# Mutational notes on a nanobody directed at an ABM domain-containing protein

The target was an ABM domain-containing protein from Alphaproteobacteria, and the binder was a nanobody of 122 residues. Structures and binding effects alike were computed by a structure prediction model, which scored each interface; nothing here was measured.

Target sequence: MIIVTGAFTAHPDTIGRLMEICVAHSRRSRMELGCIKHHVYANCEDPLKLFFYEEWTDEDALRAHFNVPESNAFVAEARSLAADGVGPTVFTGDRQ

Starting nanobody sequence: QVQLVETGGGLVQAGGSLRLSCAASGNIFDGIILGWYRQAPGKQRELVAAILGGDFLKYADSVQGRFTISRDNAKNAVYLQMNSLTPEDTAVYFCNALMWPSPRTFRLRDYWGQGTQVTVSS

In silico complex, binder last:
Amino acid sequence: MIIVTGAFTAHPDTIGRLMEICVAHSRRSRMELGCIKHHVYANCEDPLKLFFYEEWTDEDALRAHFNVPESNAFVAEARSLAADGVGPTVFTGDRQ
Amino acid sequence: QVQLVETGGGLVQAGGSLRLSCAASGNIFDGIILGWYRQAPGKQRELVAAILGGDFLKYADSVQGRFTISRDNAKNAVYLQMNSLTPEDTAVYFCNALMWPSPRTFRLRDYWGQGTQVTVSS
């Protein structure tokens, strides 16, 4: 199982649009073969911070995700809207 | 390590055309995003056009039909043909390459040029 995290910090004038495309990106990504979880969360302590938590069945599923043009379109637009970003950060392991 | 250098900017009258070039010092063939961003004074940087793996293209609504992005793999170059320019297109234009992650680390490699100024006079 592959766990992926990512984060964006929006500007005050871009948070609305960034949230919109982040939600759409998660909804579309959940339809991909091998996606177990894909959700975006707002930070309760900082409304400009968005966090992605993702689970993928294996490495091949995650690599296929990086080849999806619509996912790459999301990344390209999100980088215009965000002041800062971290990730993707990839972890491998099994549930205990 | 990849370096990106933009050329082709300058001053042009409204209605005119420019062709921007982005030369890379290394192979960018496997880029997951190869694109152009722009930043006008006092504005956020915005996506202009991108090649999103293979032959999939994305354009900002404001430039669709006027701008064309292309690549030359043999020259490790990305181009932006800009037609029917308006003063709202005035900005610094940046070339970007977001490269496929390494097999061992999944770390995306992100490269940006220093930018080229485009100024469209009325």

Residues are numbered sequentially along each chain, not by an antibody numbering scheme.

In its modelled pose, the starting nanobody sat mainly on helical parts of the target, with further contacts to nearby loops and one strand. CDR3 supplied much of the interface. Its Phe106 lay against the target's Glu59, Leu62, Arg63, Phe66 and Val90, while Trp100 covered Arg63, Phe66 and Asn67. Pro101 also touched Phe66, and Leu108 rested on Pro88. Ile33 in CDR1 met the target's Asn72, Val75 and Ala76. In CDR2, Leu52 touched Asn72 and Ala73, Phe56 touched Pro69, and Lys58 touched Ala73.

Polar contacts framed this surface. Binder Asp110 formed a salt bridge with the target's Arg79, and Asn96 hydrogen-bonded to the same arginine. Framework residue Gln44 hydrogen-bonded to His11, and the Tyr37 side chain to the backbone of Ala76. The backbones of Leu47 and Pro103 hydrogen-bonded to Ser80 and Arg63, respectively.

Each mutant below was built from the working design, meaning the best design up to that point, and was compared with it.

## 1. L52I + L108I

The first mutant changed two leucines to isoleucine. Leu52, in CDR2, had packed against the target's Asn72 and Ala73; Leu108, in CDR3, had covered Pro88.

The pair was predicted to be strongly damaging, so the starting nanobody remained the working design. Ile52 kept both old contacts and added Pro69, and Ile108 stayed on Pro88. Elsewhere, the backbone hydrogen bond from Leu47 to the target's Ser80 disappeared. That loss may have contributed, but the mostly preserved packing does not explain so large a drop.

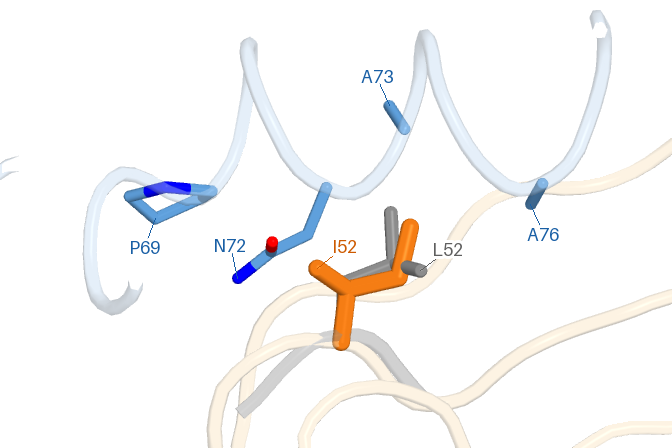
Close-up of L52I, with the old side chain gray, the new one orange and target residues Pro69, Asn72, Ala73 and Ala76 blue. Dashes in these pictures mark polar contacts in a single prediction; the text goes by what most predictions agree on, which may be fewer bonds.

## 2. W100N + P103D + F106D

Three CDR3 residues changed together. Trp100 had packed on the target's Arg63, Phe66 and Asn67. Pro103 had offered a backbone hydrogen bond to Arg63, and Phe106 had spread over Glu59, Leu62, Arg63, Phe66 and Val90.

Computed binding went down sharply, and the mutant was set aside. The model could not place it reliably, so its new contacts are unknown. A likely reason is that polar and acidic side chains were poor substitutes for aromatic ones beside the nonpolar Leu62, Phe66 and Val90.

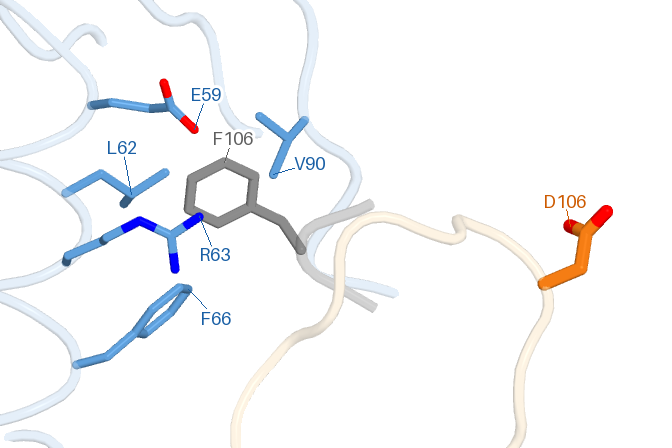
Close-up of F106D laid onto the earlier design's pose, with target residues Glu59, Leu62, Arg63, Phe66 and Val90.

## 3. G53T + R107D

This mutant gave CDR2 position 53 a side chain and reversed the charge at CDR3 position 107. Neither Gly53 nor Arg107 had held a steady contact with the target.

The combination was computed to be favorable and became the working design. Thr53 packed on the target's Asn67 and hydrogen-bonded to Asn72, whereas Asp107 still made no steady contact. Trp100 lost its packing on Arg63. The gain plausibly came from the small polar threonine suiting the two asparagines, although the separate effect of R107D is unknown.

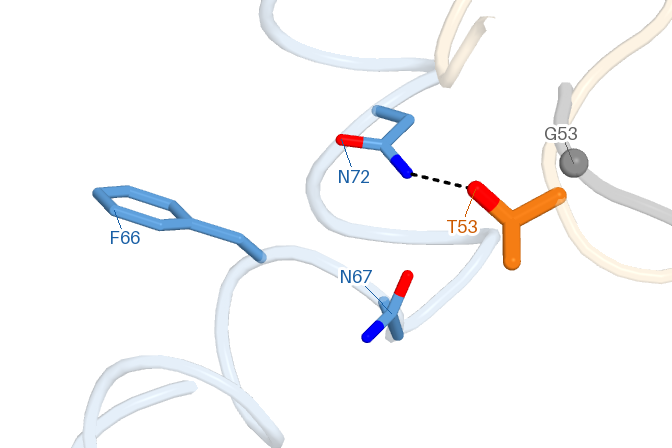
Close-up of G53T, with target residues Phe66, Asn67 and Asn72.

## 4. L52V + L98R + W100F

The next mutations trimmed Leu52, placed a positive charge at CDR3 position 98 and exchanged one aromatic residue for a smaller one. Leu52 had touched the target's Asn72 and Ala73, Leu98 had lain only lightly against Val75 and Arg79, and Trp100 had packed on Phe66.

Predicted affinity rose, and all three mutations were carried forward. Val52 contacted Pro69 and Asn72, Arg98 packed on Val75, and Phe100 retained the contact with Phe66. Lys58 also gained packing on Glu77. The retained aromatic contact may explain why the smaller Phe100 was accepted. Arg98, however, sat near the like-charged Arg79, and the contacts do not show which mutation brought the benefit.

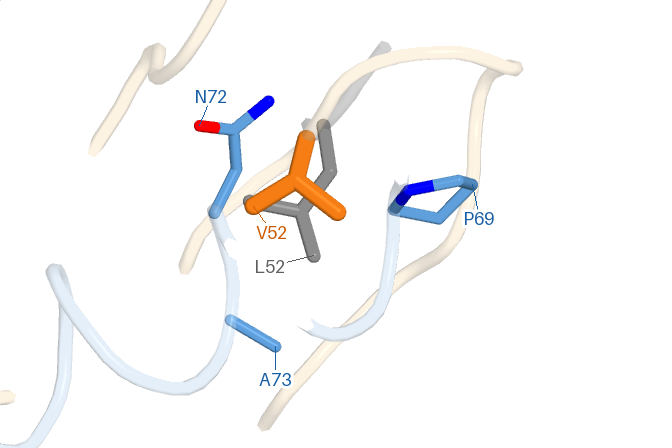
Close-up of L52V, with target residues Pro69, Asn72 and Ala73.

## 5. I33F + L108G

Here CDR1 received a larger, aromatic residue while CDR3 lost a side chain. Ile33 had packed on the target's Asn72, Val75 and Ala76, and Leu108 on Pro88.

The double mutant was expected to hurt binding badly, and the working design stood. No dependable arrangement emerged from the model. Glycine has no side chain with which to replace leucine's cover over Pro88, which may be part of the reason; the effect of Phe33 cannot be separated.

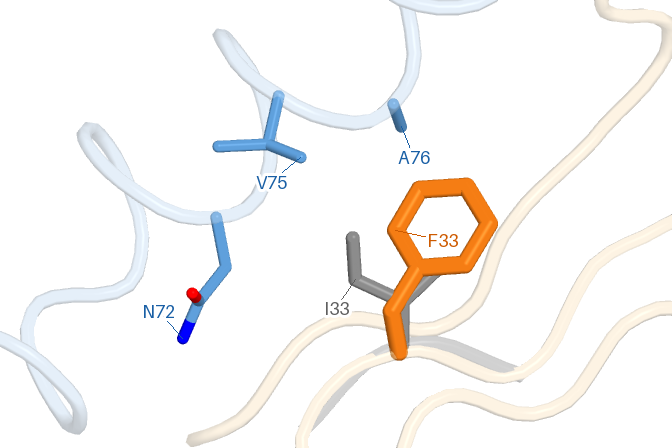
Close-up of I33F laid onto the earlier design's pose, with target residues Asn72, Val75 and Ala76.

## 6. F56W + F100M + F106Y

Three phenylalanines were replaced. In CDR2, Phe56 had packed on the target's Pro69. In CDR3, Phe100 had packed on Phe66, and Phe106 had reached Glu59, Leu62, Arg63, Phe66 and Val90.

This set was predicted to be highly damaging and was not retained. The binder shifted on the target: Trp56 had no steady contact, Met100 only grazed Phe66, and Tyr106 kept just Glu59 and Leu62. Arg98 also lost its packing on Val75. Tyrosine's added hydroxyl may have suited the nonpolar surroundings of position 106 poorly, but the three effects were not isolated.

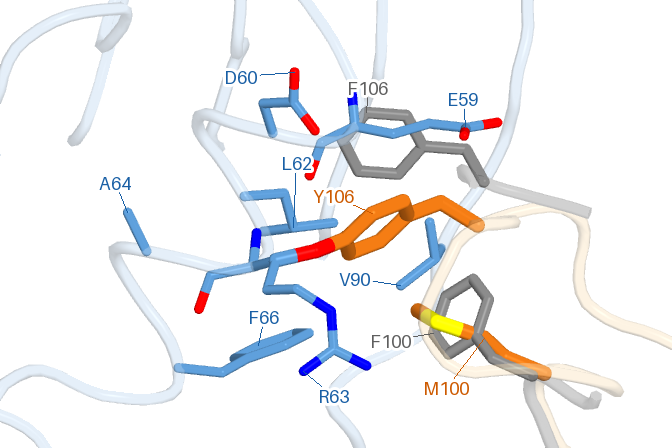
Close-up of F106Y and F100M, with the old binder laid onto the new pose and target residues Glu59, Asp60, Leu62, Arg63, Ala64, Phe66 and Val90.

## 7. I33R + R104K + L108P

This mutant placed a charge in CDR1, swapped one basic residue for another in CDR3 and introduced a proline there. Ile33 had packed on the target's Asn72, Val75 and Ala76. Arg104 had made only slight contact with Arg63, and Leu108 had covered Pro88.

Computed binding fell steeply, leaving the working design unchanged. The new interface was not resolved with confidence. A charged arginine replacing isoleucine beside Val75 and Ala76 is a plausible source of trouble, though the other two mutations may also have contributed.

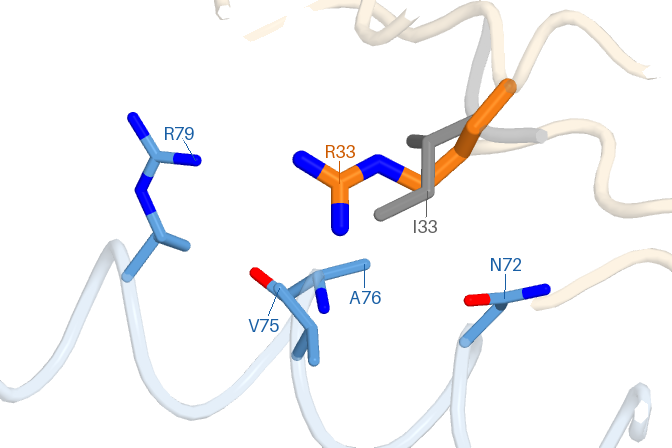
Close-up of I33R laid onto the earlier design's pose, with target residues Asn72, Val75, Ala76 and Arg79.

## 8. T53I + F56G + R98P

Two CDR2 mutations were joined by one in CDR3. Thr53 had packed on the target's Asn67 and hydrogen-bonded to Asn72, Phe56 had packed on Pro69, and Arg98 had packed on Val75 while lying near Arg79.

The mutant was computed to be very unfavorable, and none of its mutations was kept. Its contacts could not be assigned reliably. Isoleucine cannot make threonine's side-chain hydrogen bond, so losing the link to Asn72 may have mattered; the loss of Phe56 and Arg98 prevents a firmer assignment.

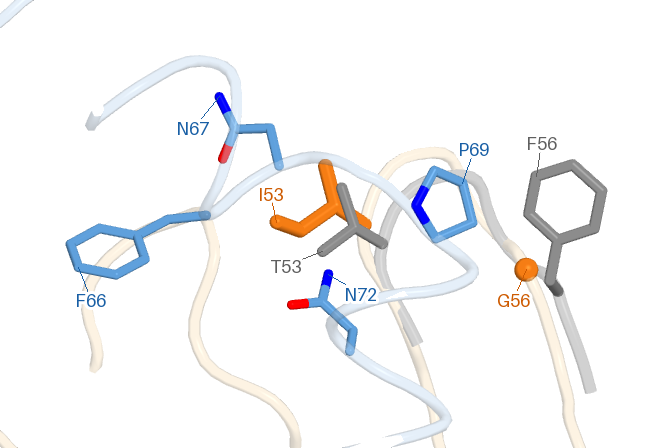
Close-up of T53I and F56G, with target residues Phe66, Asn67, Pro69 and Asn72.

## 9. K58F + F100L + F106S

Lys58 in CDR2 had packed on the target's Ala73 and Glu77 and formed a salt bridge with Glu77. In CDR3, Phe100 had packed on Phe66, while Phe106 had covered Glu59, Leu62, Arg63, Phe66 and Val90. The mutations removed the lysine's charge and both aromatic rings.

Together they were expected to hurt severely, so the previous working design was retained. The predicted placement was too uncertain to identify replacement contacts. Removing the positive charge opposite Glu77 is one likely cost, but it cannot be separated from the CDR3 changes.

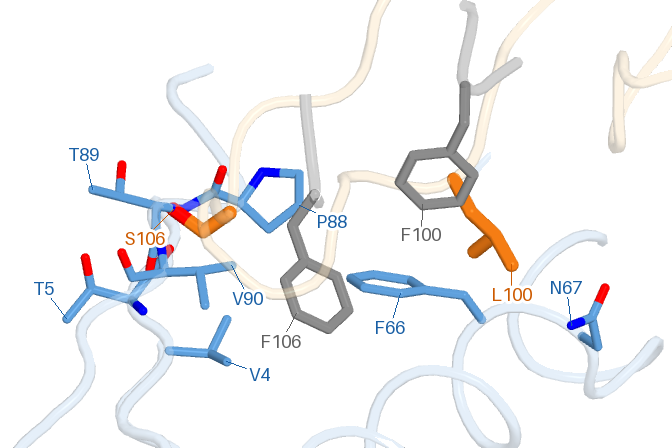
Close-up of F106S and F100L laid onto the earlier design's pose, with target residues Val4, Thr5, Phe66, Asn67, Pro88, Thr89 and Val90.

## 10. I32H + A50R + F106Y

This mutant altered all three CDRs. Ile32 in CDR1 had packed on the target's Asn72, and Ala50 in CDR2 had lightly approached Ala76. Phe106 in CDR3 had packed across Glu59, Leu62, Arg63, Phe66 and Val90.

Predicted affinity dropped by a large margin, and the working design stayed in place. The model gave no trustworthy view of the altered contacts. Arg50 was much larger than the alanine near Ala76, so crowding is a reasonable inference, although either other mutation could have contributed.

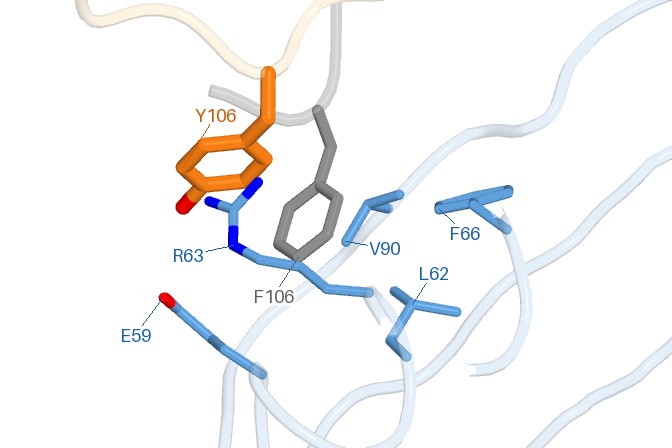
Close-up of F106Y laid onto the earlier design's pose, with target residues Glu59, Leu62, Arg63, Phe66 and Val90.

## 11. V52I + K58V + R104E

Val52 had packed on the target's Pro69 and Asn72. Lys58 had contacted Ala73 and Glu77, including a salt bridge to Glu77, and Arg104 had lain lightly against Arg63. The mutant enlarged the first side chain, removed the second's charge and reversed the third's.

The outcome was predicted to be damaging, and the working design was not replaced. Ile52 added Ala73 to its contacts, Glu104 still met Arg63 only lightly, and Tyr37 gained packing on Arg79. Val58, however, made only slight contact with Ala73. Losing the charge opposite Glu77 probably outweighed these small gains.

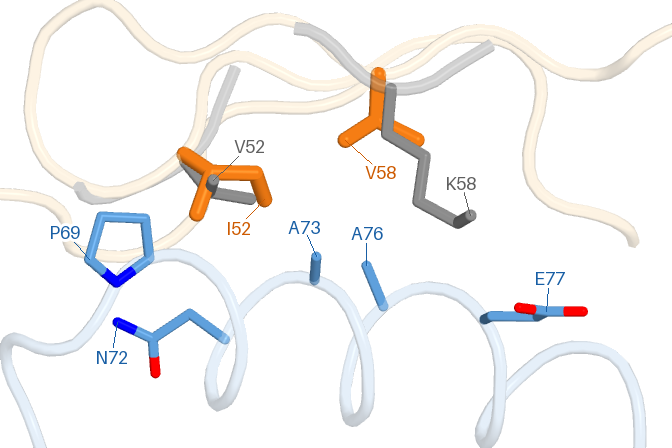
Close-up of V52I and K58V, with target residues Pro69, Asn72, Ala73, Ala76 and Glu77.

## 12. T53G + F106M

Thr53 had packed on the target's Asn67 and hydrogen-bonded to Asn72; the mutation returned this CDR2 position to glycine. In CDR3, methionine replaced Phe106, which had contacted Glu59, Leu62, Arg63, Phe66 and Val90.

The pair was computed to be strongly unfavorable and was dropped. Gly53 lost its steady contacts, while Met106 retained all of the old ones except Val90. Leu108 also came away from Pro88, despite new packing by Tyr37 on Arg79 and by Val52 on Ala73. The absence of threonine's side chain and phenylalanine's ring may both have mattered.

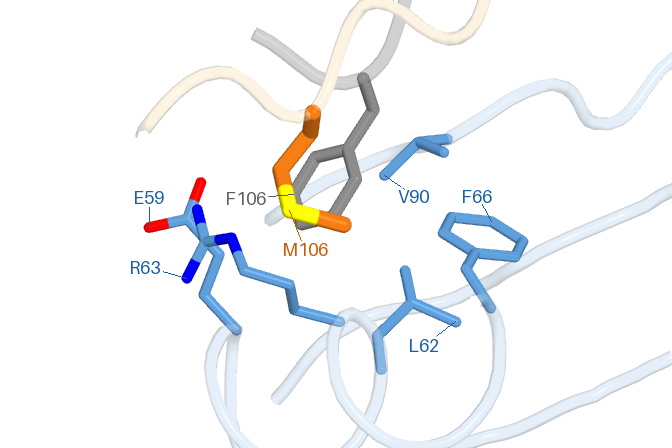
Close-up of F106M, with target residues Glu59, Leu62, Arg63, Phe66 and Val90.

## 13. I33V + F56Y + L108Y

One modest change in each CDR made up this mutant. Ile33 had packed on the target's Asn72, Val75 and Ala76, Phe56 on Pro69, and Leu108 on Pro88.

Computed binding went down greatly, and the working design remained as before. The new contacts could not be defined with confidence. Valine is slightly smaller than isoleucine, while tyrosine adds a hydroxyl at position 56 and both bulk and polarity at 108. The available contacts do not reveal which difference was harmful.

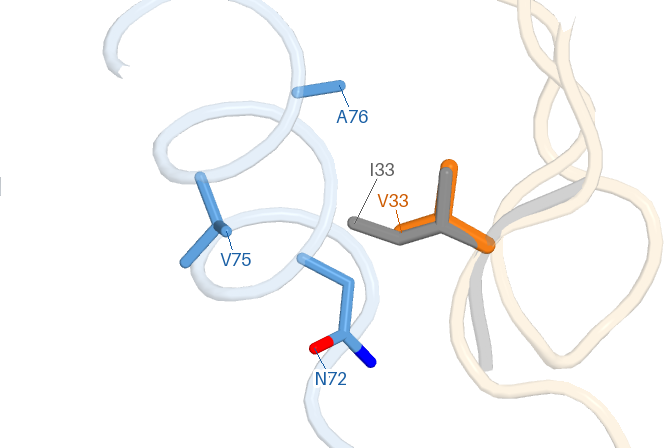
Close-up of I33V laid onto the earlier design's pose, with target residues Asn72, Val75 and Ala76.

## 14. I33M + R98K + L108G

In CDR1, Ile33 had packed on the target's Asn72, Val75 and Ala76. In CDR3, Arg98 had packed on Val75 near the like-charged Arg79, and Leu108 had covered Pro88. Methionine, lysine and glycine took their places.

The mutations were jointly predicted to be severely damaging, and none was adopted. No settled interface was obtained. Lys98 preserved the positive charge, so charge loss cannot explain the result; the missing side chain over Pro88 is a more plausible contributor, but not an isolated one.

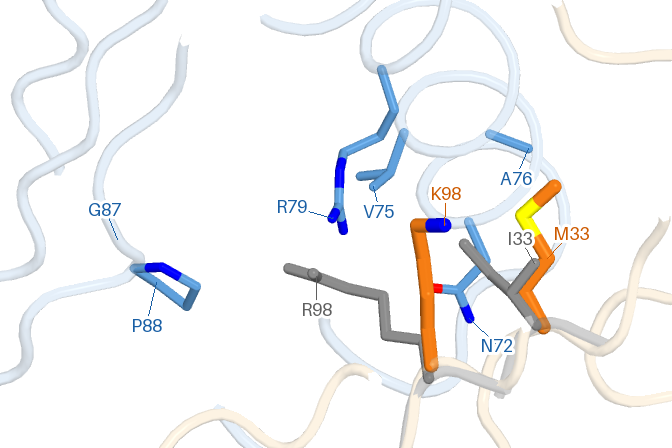
Close-up of R98K and I33M laid onto the earlier design's pose, with target residues Asn72, Val75, Ala76, Arg79, Gly87 and Pro88.

## 15. I32H + I33W + R98M

Two neighboring CDR1 isoleucines and one CDR3 arginine were replaced. Ile32 had touched the target's Asn72; Ile33 had packed on Asn72, Val75 and Ala76. Arg98 had packed on Val75 and lain close to Arg79.

This mutant was expected to hurt binding considerably, so the working design was kept. Its interface could not be modelled securely. Tryptophan is far larger than isoleucine and may have crowded the surface near Val75 and Ala76, but the contributions of His32 and Met98 remain unknown.

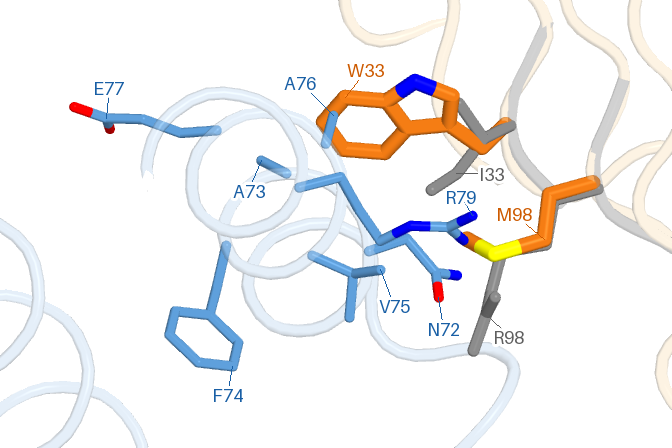
Close-up of I33W and R98M laid onto the earlier design's pose, with target residues Asn72, Ala73, Phe74, Val75, Ala76, Glu77 and Arg79.

## 16. F29S + I32L + M99L

Phe29 in CDR1 and Met99 in CDR3 had made no steady contact with the target. Ile32, also in CDR1, had packed on the target's Asn72. The mutant combined a polar replacement at position 29 with leucines at 32 and 99.

The trio was predicted to be advantageous and became the working design. Leu32 made light contact with Phe66, Asn67 and Asn72, while Ser29 and Leu99 still lacked steady contacts. These modest changes do not explain the improvement, nor do they show which mutation supplied it.

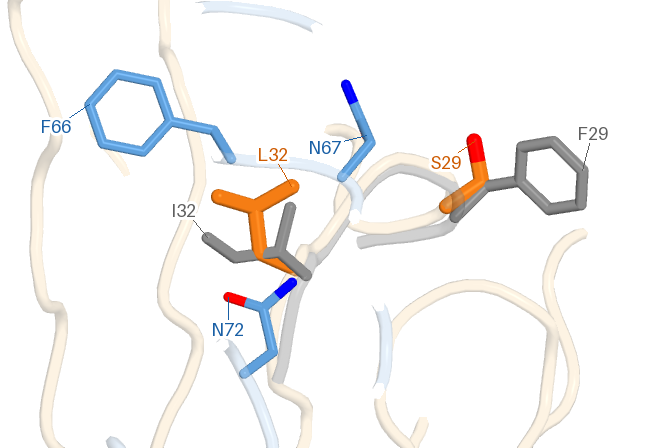
Close-up of I32L and F29S, with target residues Phe66, Asn67 and Asn72.

## Final design

The last working design was the best overall, with predicted binding far better than that of the starting nanobody. It combined F29S, I32L, L52V, G53T, L98R, M99L, W100F and R107D, and its modelled interface was confident.

Final nanobody sequence: QVQLVETGGGLVQAGGSLRLSCAASGNISDGLILGWYRQAPGKQRELVAAIVTGDFLKYADSVQGRFTISRDNAKNAVYLQMNSLTPEDTAVYFCNARLFPSPRTFDLRDYWGQGTQVTVSS

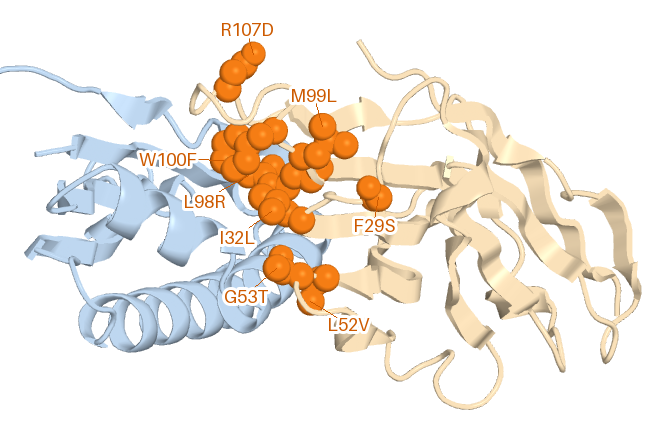
The whole final complex, with the target pale blue, the binder pale orange and the side chains that differ from the start shown as orange spheres.

## What this target wants from a binder

The predictions favored a nonpolar core with polar contacts around it. Position 106 was central: phenylalanine spanned the target's Glu59, Leu62, Arg63, Phe66 and Val90, and every mutant replacing it fared much worse, always alongside other mutations. Position 100 favored an aromatic residue on Phe66. Phenylalanine was accepted there in a favorable combination, whereas sets containing asparagine, methionine or leucine did poorly.

Retaining Ile33 against Asn72, Val75 and Ala76, Phe56 against Pro69, and Leu108 against Pro88 was also favored. No replacement at these positions appeared in an improved mutant, but none was tested alone. Position 52 accepted valine in a favorable set; the case against isoleucine there is less certain.

Among the polar contacts, threonine at 53 suited Asn67 and Asn72, and lysine at 58 suited Glu77. Asp110 and Asn96 engaged Arg79, while Gln44 engaged His11; these three binder residues were never varied, so their importance is inferred from contacts alone. Arg98 belonged to a favorable combination despite its proximity to Arg79, so its benefit remains uncertain.

For further designs, the predictions favor keeping the aromatic contacts around Phe66 and the positive charge facing Glu77. They advise against acidic or small polar replacements at 106, a charged residue at 33, and loss of the side chain at 53 or 108. Because most mutations were tested together, these are preferences to test singly, not established rules.